Tuning a nanobody against a winged helix-turn-helix regulator

A methionine at the end of a helix is the landmark of this site, a greasy side chain set between a lysine and an arginine. It belongs to the target, a winged helix-turn-helix transcriptional regulator from Bacteroidota (the sequence may be just one domain). The binder is a 121-residue nanobody. Every structure and every effect on binding described here is computed, not measured.

Target sequence: MSNVKFVEPVNDPVKAKNDPVNDQVNDSVKSKILQHLKQNPKANYRELADKTGFSTATIKRHIQELKKMRIIERIGSDKTGYWKIVD

Starting nanobody: EVQLVESGGGLVQPGGSLRLSCAASGRTFGRHNVGWFRQAPGKGRELVASITSNGGRTYYPDSVEGRFTISRDNAKRMVYLQMNSLRAEDTAVYYCAAALVDSSGNLRFYWGQGTQVTVSS

This is the structural model for those sequences.
């Protein structure tokens, strides 16, 4: 997969009644991932899938998107490291 | 809250260059990571460059690396995309987007309205 798609999550309805029209996109899948990483920075893809209800493929895809936007950063190794939420 | 306005799009021949600008308003712009996205008709938006809030790290997909350069000037609340060696496949509407994790832990993107880039002979 050569590009990363940033679109509204299909599986999480936007609470659009109070959202600005088309000025702001609520990415609830990424938000759920970030909330769990804040509590458990060492969570692996399976743990995130279990906690969020998404597939591991979905989790992996959204993690890569968060990395490419530099919202999260891997600190240390794939086995013993952790995810840092940047800013 | 951040508001974004893109400019600098236009018609250019293959091999040419354009520089896109993203002008931001809002007190917190310096805390936002910024991405440039593009969207061709009937396709999803594709990230083509990103830059951290302090400008220290960037990202480019392989399709544009070496041709596109993102930069920012937080004092002027501007983000730029320099596009060189343009190809027909770069034709799209280009959007800047600012991203912030809010105090509730939610990821919010704030999008501009877009600027058209057309690469054609």
């Amino acid at each position: 997969m050569s590009n990363v798609k940033f679109v509204e999550p299909v599986n999480d309805p936007v609470k659009a009644k109070n959202d600005p029209v088309n000025d702001q996109v609520n990415d609830s899948v990424k938000s759920k991932i970030l909330q769990h990483l804040k509590q458990n920075p060492k969570a692996n893809y399976r743990e995130l899938a279990d906690k969020t209800g998404f597939s591991t493929a979905t989790i992996k895809r959204h993690i890569q998107e968060l990395k490419k936007m530099r919202i999260i950063e891997r600190i240390g190794s794939d086995k013993t490291g952790y995810w840092k939420i940047v800013d | 809250e951040v508001q974004l306005v893109e400019s600098g799009g236009g018609l250019v021949q293959p091999g040419g260059s354009l520089r896109l600008s993203c002008a931001a308003s809002g007190r917190t712009f310096g805390r936002h990571n910024v991405g440039w996205f593009r969207q061709a008709p009937g396709k999803g938006r594709e990230l083509v460059a990103s830059i951290t809030s302090n400008g220290g790290r960037t990202y480019y997909p392989d399709s544009v690396e070496g041709r596109f350069t993102i930069s920012r000037d937080n004092a002027k609340r501007m983000v730029y995309l320099q596009m060189n060696s343009l190809r027909a496949e770069d034709t799209a509407v280009y959007y800047c987007a600012a991203a912030l994790v809010d105090s509730s832990g939610n990821l919010r993107f704030y999008w501009g309205q877009g600027t058209q880039v057309t690469v054609s002979s």

Numbering runs sequentially along each chain, with no antibody scheme. The methionine is Met69, and at the start the nanobody surrounds it with Phe37, Leu47, Ser50 and Phe109. CDR2 lies along the target's Lys68 and Arg70, while CDR3 reaches the helix carrying Lys30, Ser31, Leu34 and Gln35. All swaps are in the nanobody, and each mutant is built on and compared with the incumbent, the best design so far.

The first mutant is S50E, in CDR2, where the serine hydrogen-bonds to the backbone of the target's Lys68 and rests against Met69. Predicted affinity is much lower, and no credible bound arrangement emerges. Glutamate might look attractive near a lysine, but the serine's partner is the backbone, and a longer, charged side chain probably has no room there.

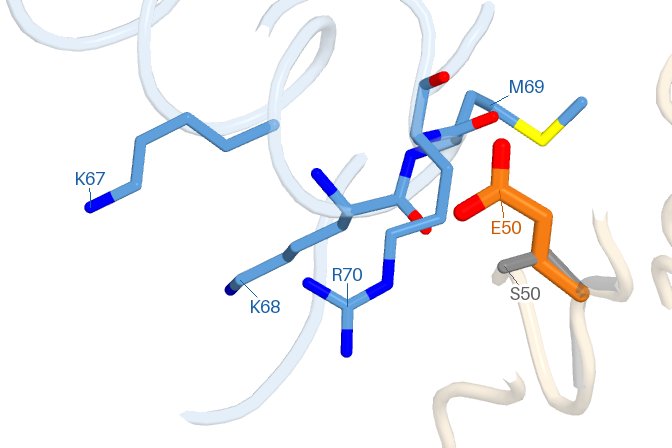
S50E beside the target's Lys68, Met69 and Arg70, with the old side chain gray, the new one orange and target residues blue. The close-ups each come from a single predicted structure, whose polar contacts are dashed; the text counts only contacts that most of the models share.

N106D+L107I changes two neighbors in CDR3. Asn106 touches the target's Ser31 and hydrogen-bonds to Gln35, while Leu107 lies against Lys30 and Ile71 and bonds to Ser31 through its backbone. The pair is predicted to be helpful and becomes the incumbent. Both positions keep their contacts, and Ile107 adds the target's Leu34 and a backbone-to-backbone bond with Asp27, although the nanobody's Ser53 loses a hydrogen bond to Asp87. Better hydrophobic fit or an acid near a lysine-rich helix could be responsible, but neither swap can be credited alone.

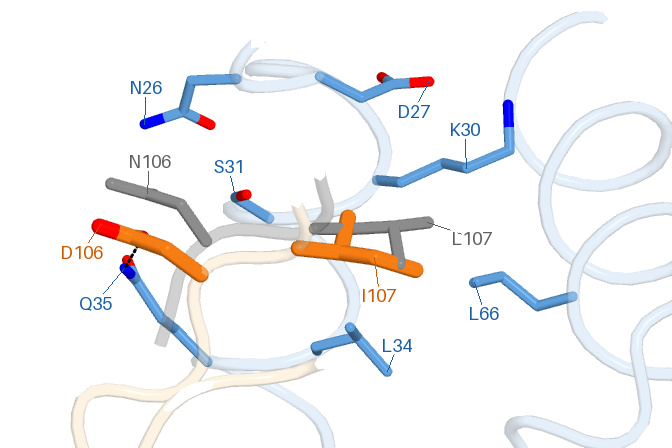
N106D+L107I with the target's Asp27, Lys30, Ser31, Leu34 and Gln35.

G105L puts a side chain on a CDR3 glycine that only grazes the target's Ser31, Leu34 and Gln35. Predicted affinity is higher, so the leucine is carried forward. It nestles against Leu34, Gln35, Lys38 and Ile85, and the nanobody's Ser104 gains a backbone hydrogen bond to Gln35. The likely benefit is covering a hydrophobic patch that glycine leaves open.

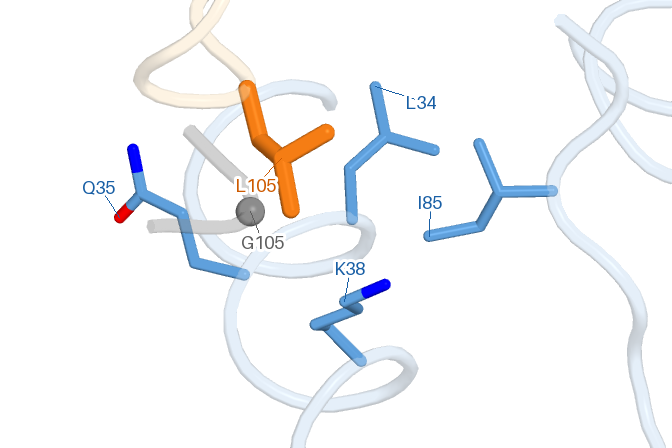
G105L among the target's Leu34, Gln35, Lys38 and Ile85.

Further along CDR3, R108Y replaces an arginine that leans on the target's Gln24 and Asn26. This is predicted to be very harmful, and the mutant has no dependable docking position. That leaves no new contacts to inspect, but a rigid ring may fit poorly where a flexible polar chain lay.

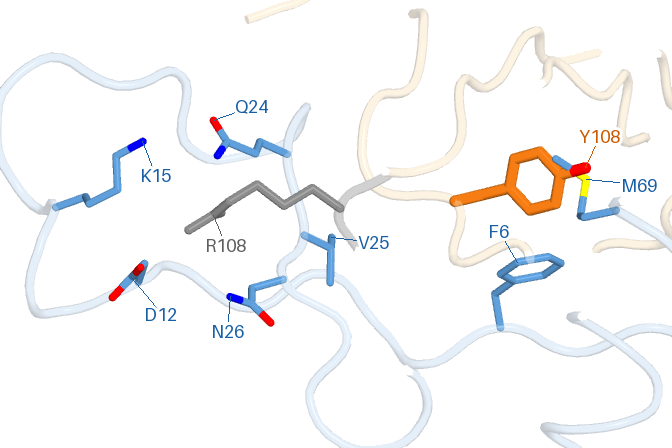
R108Y near the target's Gln24, Val25 and Asn26.

Y59F removes the hydroxyl from a CDR2 tyrosine that lies against the target's Lys68. The swap is predicted to be harmless, though with no gain the incumbent stays. Phenylalanine makes the same contact, suggesting that the ring does the work, probably against the lysine's hydrocarbon stem.

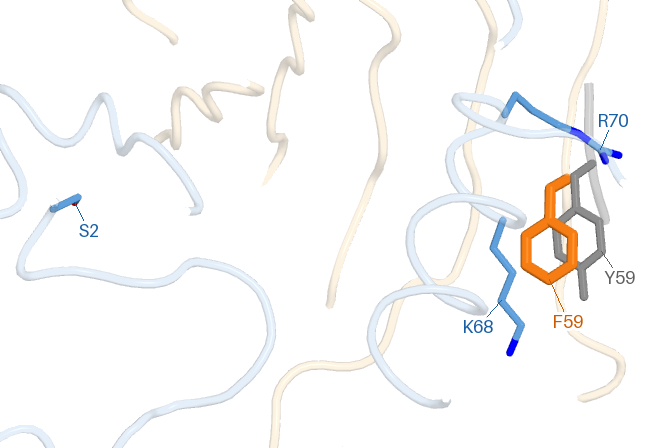
Y59F next to the target's Lys68 and Arg70.

T58Y+I107H alters both CDR2 and CDR3. The backbone of Thr58 hydrogen-bonds to the target's Arg70, while Ile107 contacts Lys30, Leu34 and Ile71 and makes backbone bonds to Asp27 and Ser31. Predicted affinity is lower. The nanobody docks differently, with Tyr58 making no lasting contact and His107 lying on Leu34 and Ile85 without those backbone bonds. A polar ring may be a poor substitute for isoleucine, but either swap could be to blame.

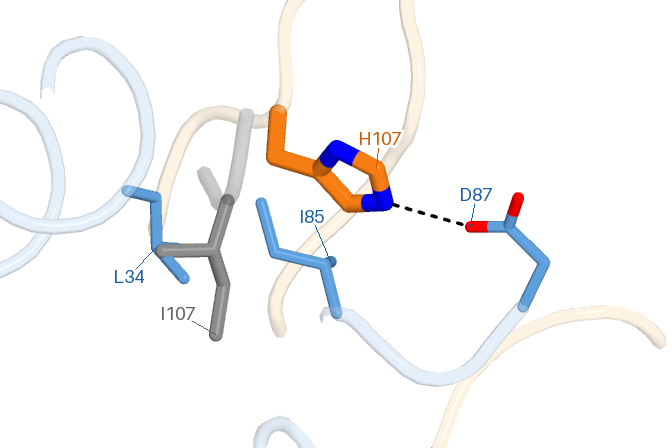
The I107H swap of T58Y+I107H, with the target's Leu34, Ile85 and Asp87.

F109V shrinks a CDR3 residue whose ring touches the target's Phe6, Asp27 and Lys30 and whose backbone pairs with Val25. It is predicted to be harmful. Valine keeps only the backbone bond, and as the binder shifts, its Phe37, Ile107 and Arg108 lose contact with the target's Phe6, Ile71 and Gln24, respectively. Valine is hydrophobic too, so the missing ingredient is probably the ring's size and shape.

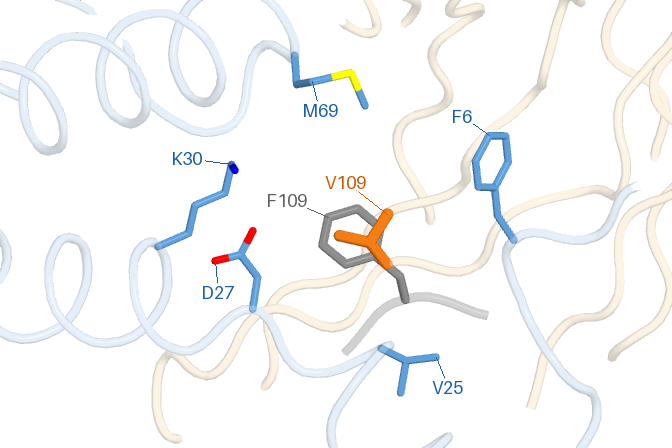
F109V with the target's Phe6, Val25, Asp27 and Lys30.

R108Q returns to the arginine resting on the target's Gln24 and Asn26. Predicted affinity is essentially unchanged, and the incumbent keeps its arginine. Glutamine hydrogen-bonds to Gln24 and to the backbone of Asn26, while still lying against the latter. The positive charge therefore seems dispensable, and extra hydrogen bonds do not automatically bring a gain.

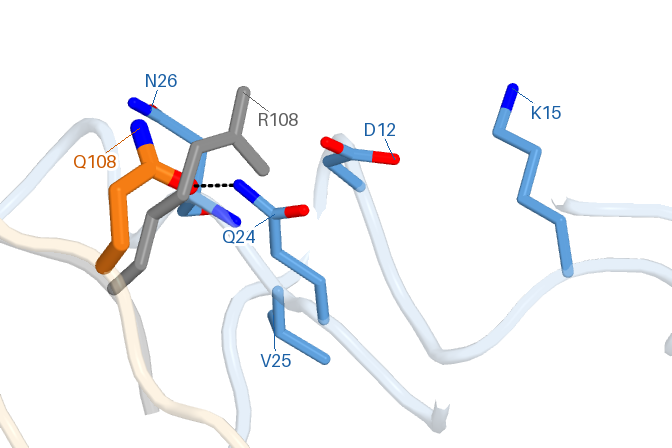
R108Q beside the target's Gln24, Val25 and Asn26.

R108F offers the target's Gln24 and Asn26 a purely hydrophobic ring in place of the same arginine. Predicted affinity drops sharply, with no convincing complex. Since both aromatics fare badly while glutamine is tolerated, this position appears to want a flexible, polar side chain.

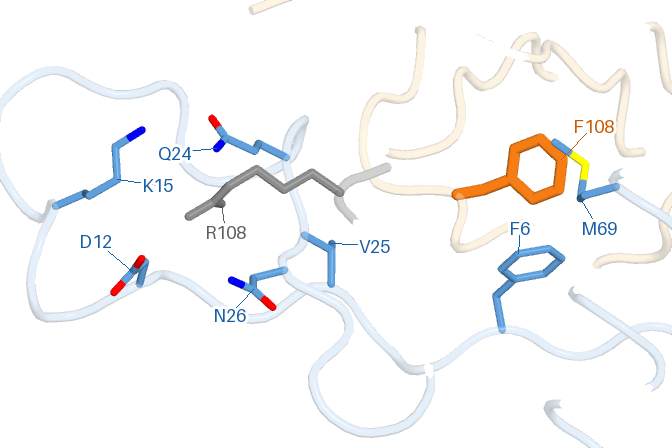
R108F near the target's Gln24, Val25 and Asn26.

In R57P+L105G, proline replaces a CDR2 arginine that forms a salt bridge with the target's Glu73 but also sits against the like-charged Arg70. Glycine replaces the leucine covering Leu34, Gln35, Lys38 and Ile85. Together they are predicted to be harmful. The binder shifts, Pro57 touches only Arg70, Gly105 makes just a backbone bond to Lys38, and the nanobody's Thr58 loses its bond to Arg70. Given the G105L result, losing the leucine probably contributes, but the proline's share is unknown.

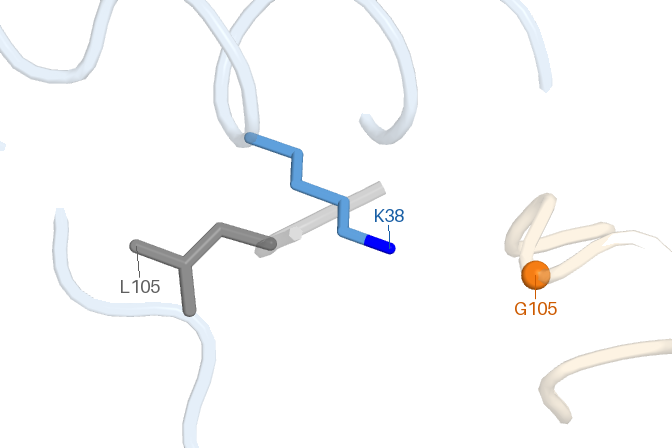
The L105G swap of R57P+L105G, with the target's Lys38.

S50Y puts an aromatic in place of the serine that bonds to the target's Lys68 backbone and touches Met69. The result is far lower predicted affinity and no reliable binding geometry. Tyrosine and glutamate differ greatly in chemistry but are both larger than serine, so crowding is the simplest explanation.

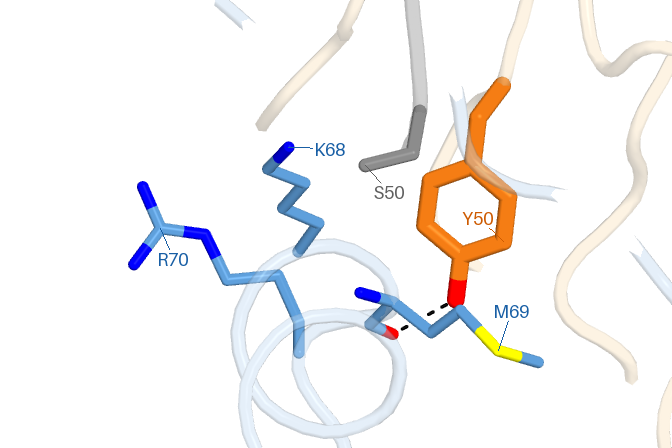
S50Y against the target's Lys68, Met69 and Arg70.

D102S changes a CDR3 aspartate that has no persistent contact with the target. It is predicted to be helpful, and this mutant takes over as incumbent. Serine makes no lasting contact either, but the binder settles differently. Its framework Arg45 gains a salt bridge to the target's Asp23, Phe37 trades Phe6 for Glu65, and Leu105 adds a backbone bond to Gln35. Meanwhile, Ile107 loses its bond to Asp27 and Arg108 leaves Gln24. Local contacts do not explain the gain, which may come indirectly from loop shape or charge.

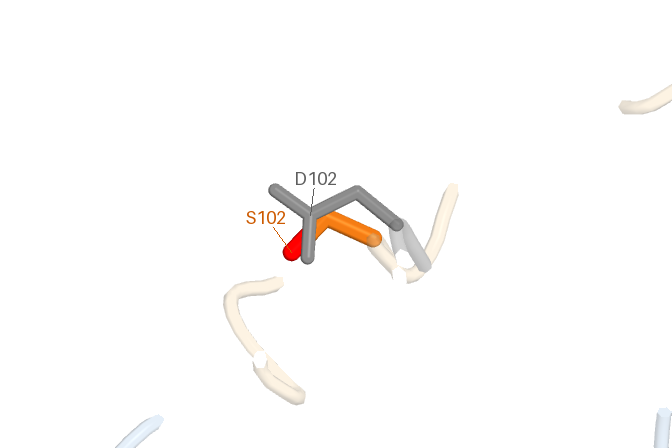
D102S, with no target residue close enough to be drawn.

V34A trims a CDR1 valine that only brushes the target's Met69. This is predicted to be harmless but no improvement, so valine stays. Alanine brushes Met69 just as lightly, which suggests that the position adds little to the interface.

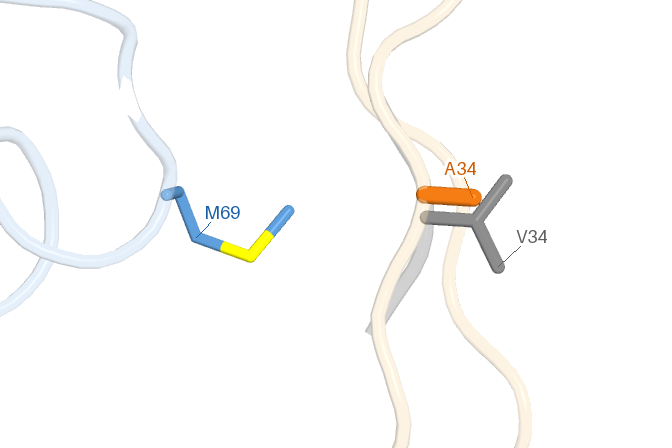
V34A near the target's Met69.

F109Y adds a hydroxyl to the phenylalanine, which in the current incumbent touches the target's Asp27, Lys30 and Met69 and bonds to Asp27 through its backbone. Predicted affinity is lower. Tyrosine keeps Lys30, hydrogen-bonds to Glu65 and pairs its backbone with Val25, but it leaves Asp27 and Met69, and the shifted binder loses the salt bridge from its Arg45 to Asp23. Satisfying the hydroxyl may pull the ring out of its preferred seat.

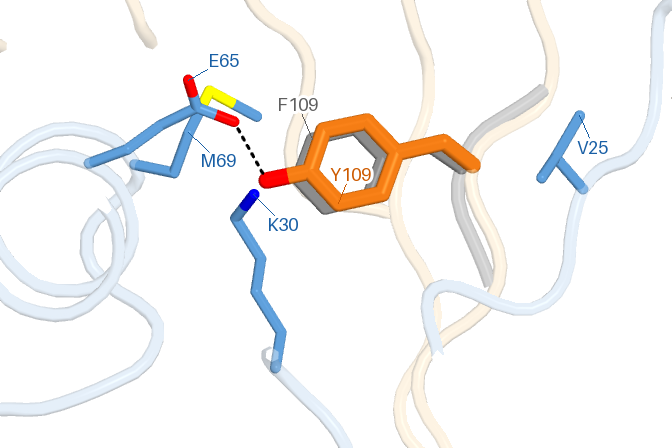
F109Y with the target's Val25, Lys30, Glu65 and Met69.

Y59R exchanges the ring lying on the target's Lys68 for a positive side chain. The swap is predicted to be strongly harmful. Arg59 ends up near the target's Arg70, and the binder moves, its Phe37, Arg45 and Leu47 parting from Glu65, Asp23 and Met69, respectively. With phenylalanine tolerated here, the likely causes are the lost ring and repulsion from an already positive stretch of target.

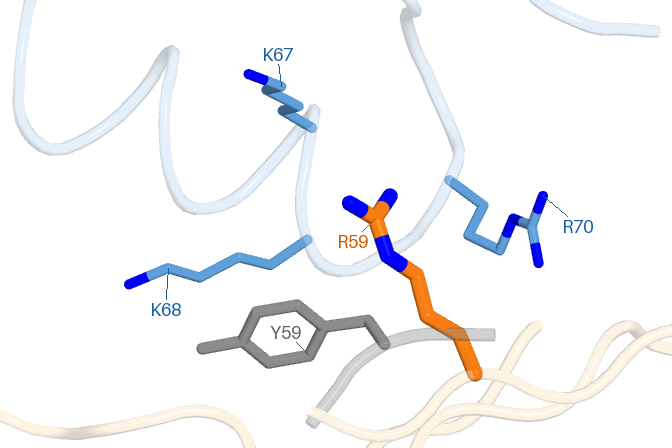
Y59R by the target's Lys67, Lys68 and Arg70.

L105H replaces the leucine that covers the target's Leu34, Gln35, Lys38 and Ile85 and makes a backbone bond to Gln35. Predicted affinity falls. Histidine hardly reaches even Lys38, and the displaced binder loses the links from its Arg45 to Asp23 and from its Phe109 to Asp27. The patch seems to need aliphatic bulk, which neither glycine nor a polar ring supplies.

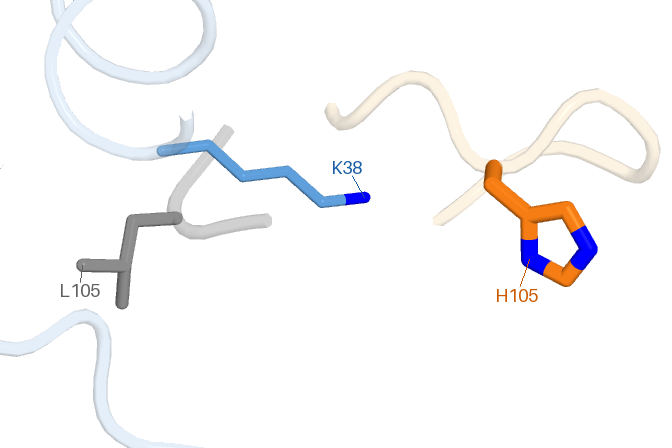
L105H near the target's Lys38.

D106Q lengthens and neutralizes the aspartate that hydrogen-bonds to the target's Gln35. It is predicted to be harmful. Glutamine touches Ser31 instead, and the nanobody shifts, gaining backbone bonds to Val25 and Asp27 but losing Leu105's bond to Gln35 and Arg45's salt bridge. Asparagine and aspartate both bond to Gln35, so length may matter here, although the lost charge could also contribute.

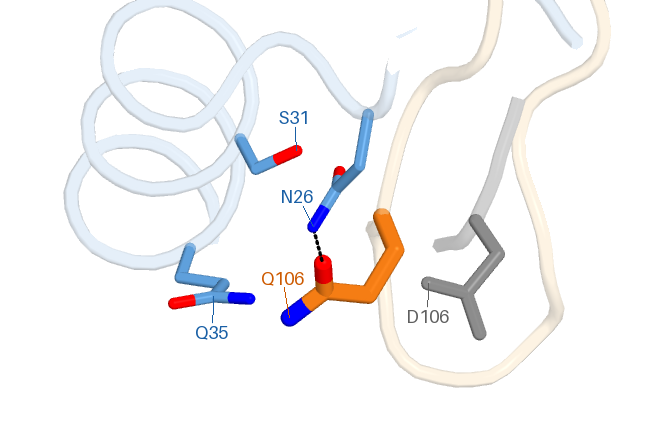
D106Q with the target's Asn26, Ser31 and Gln35.

The best design overall is the incumbent reached with D102S, which carries D102S+G105L+N106D+L107I, all in CDR3. Its predicted affinity is much higher than the starting nanobody's, and its interface is modelled with confidence.

Final nanobody: EVQLVESGGGLVQPGGSLRLSCAASGRTFGRHNVGWFRQAPGKGRELVASITSNGGRTYYPDSVEGRFTISRDNAKRMVYLQMNSLRAEDTAVYYCAAALVSSSLDIRFYWGQGTQVTVSS

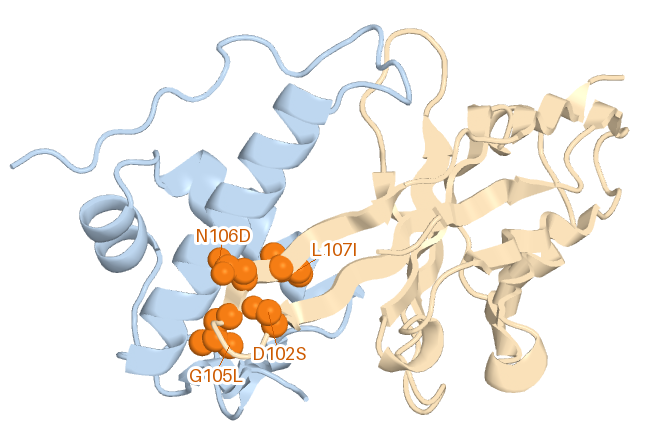
The final complex, with the target pale blue, the binder pale orange and side chains that differ from the start shown as orange spheres.

Around the target's Lys68, Met69 and Arg70, the predictions favor a close fit. That means a small serine at binder position 50 to reach the backbone, a tyrosine or phenylalanine at 59 to lie on Lys68, and Phe37, Leu47 and Phe109 enclosing Met69. At 109, phenylalanine does better than either valine or tyrosine. At the edges, the binder's Arg45 and Arg57 pair with the target's Asp23 and Glu73, though neither is tested alone.

Along the target helix from Lys30 to Lys38, the predictions favor leucine at binder position 105 over Leu34 and Ile85, a short hydrogen-bonding residue at 106 for Gln35, and an aliphatic residue at 107 against Lys30, Leu34 and Ile71. Position 108 accepts arginine or glutamine, and serine is preferred to aspartate at 102 despite making no steady contact. The predictions argue against bulk at 50, positive charge at 59, glycine or histidine at 105, the longer glutamine at 106 and aromatic rings at 108.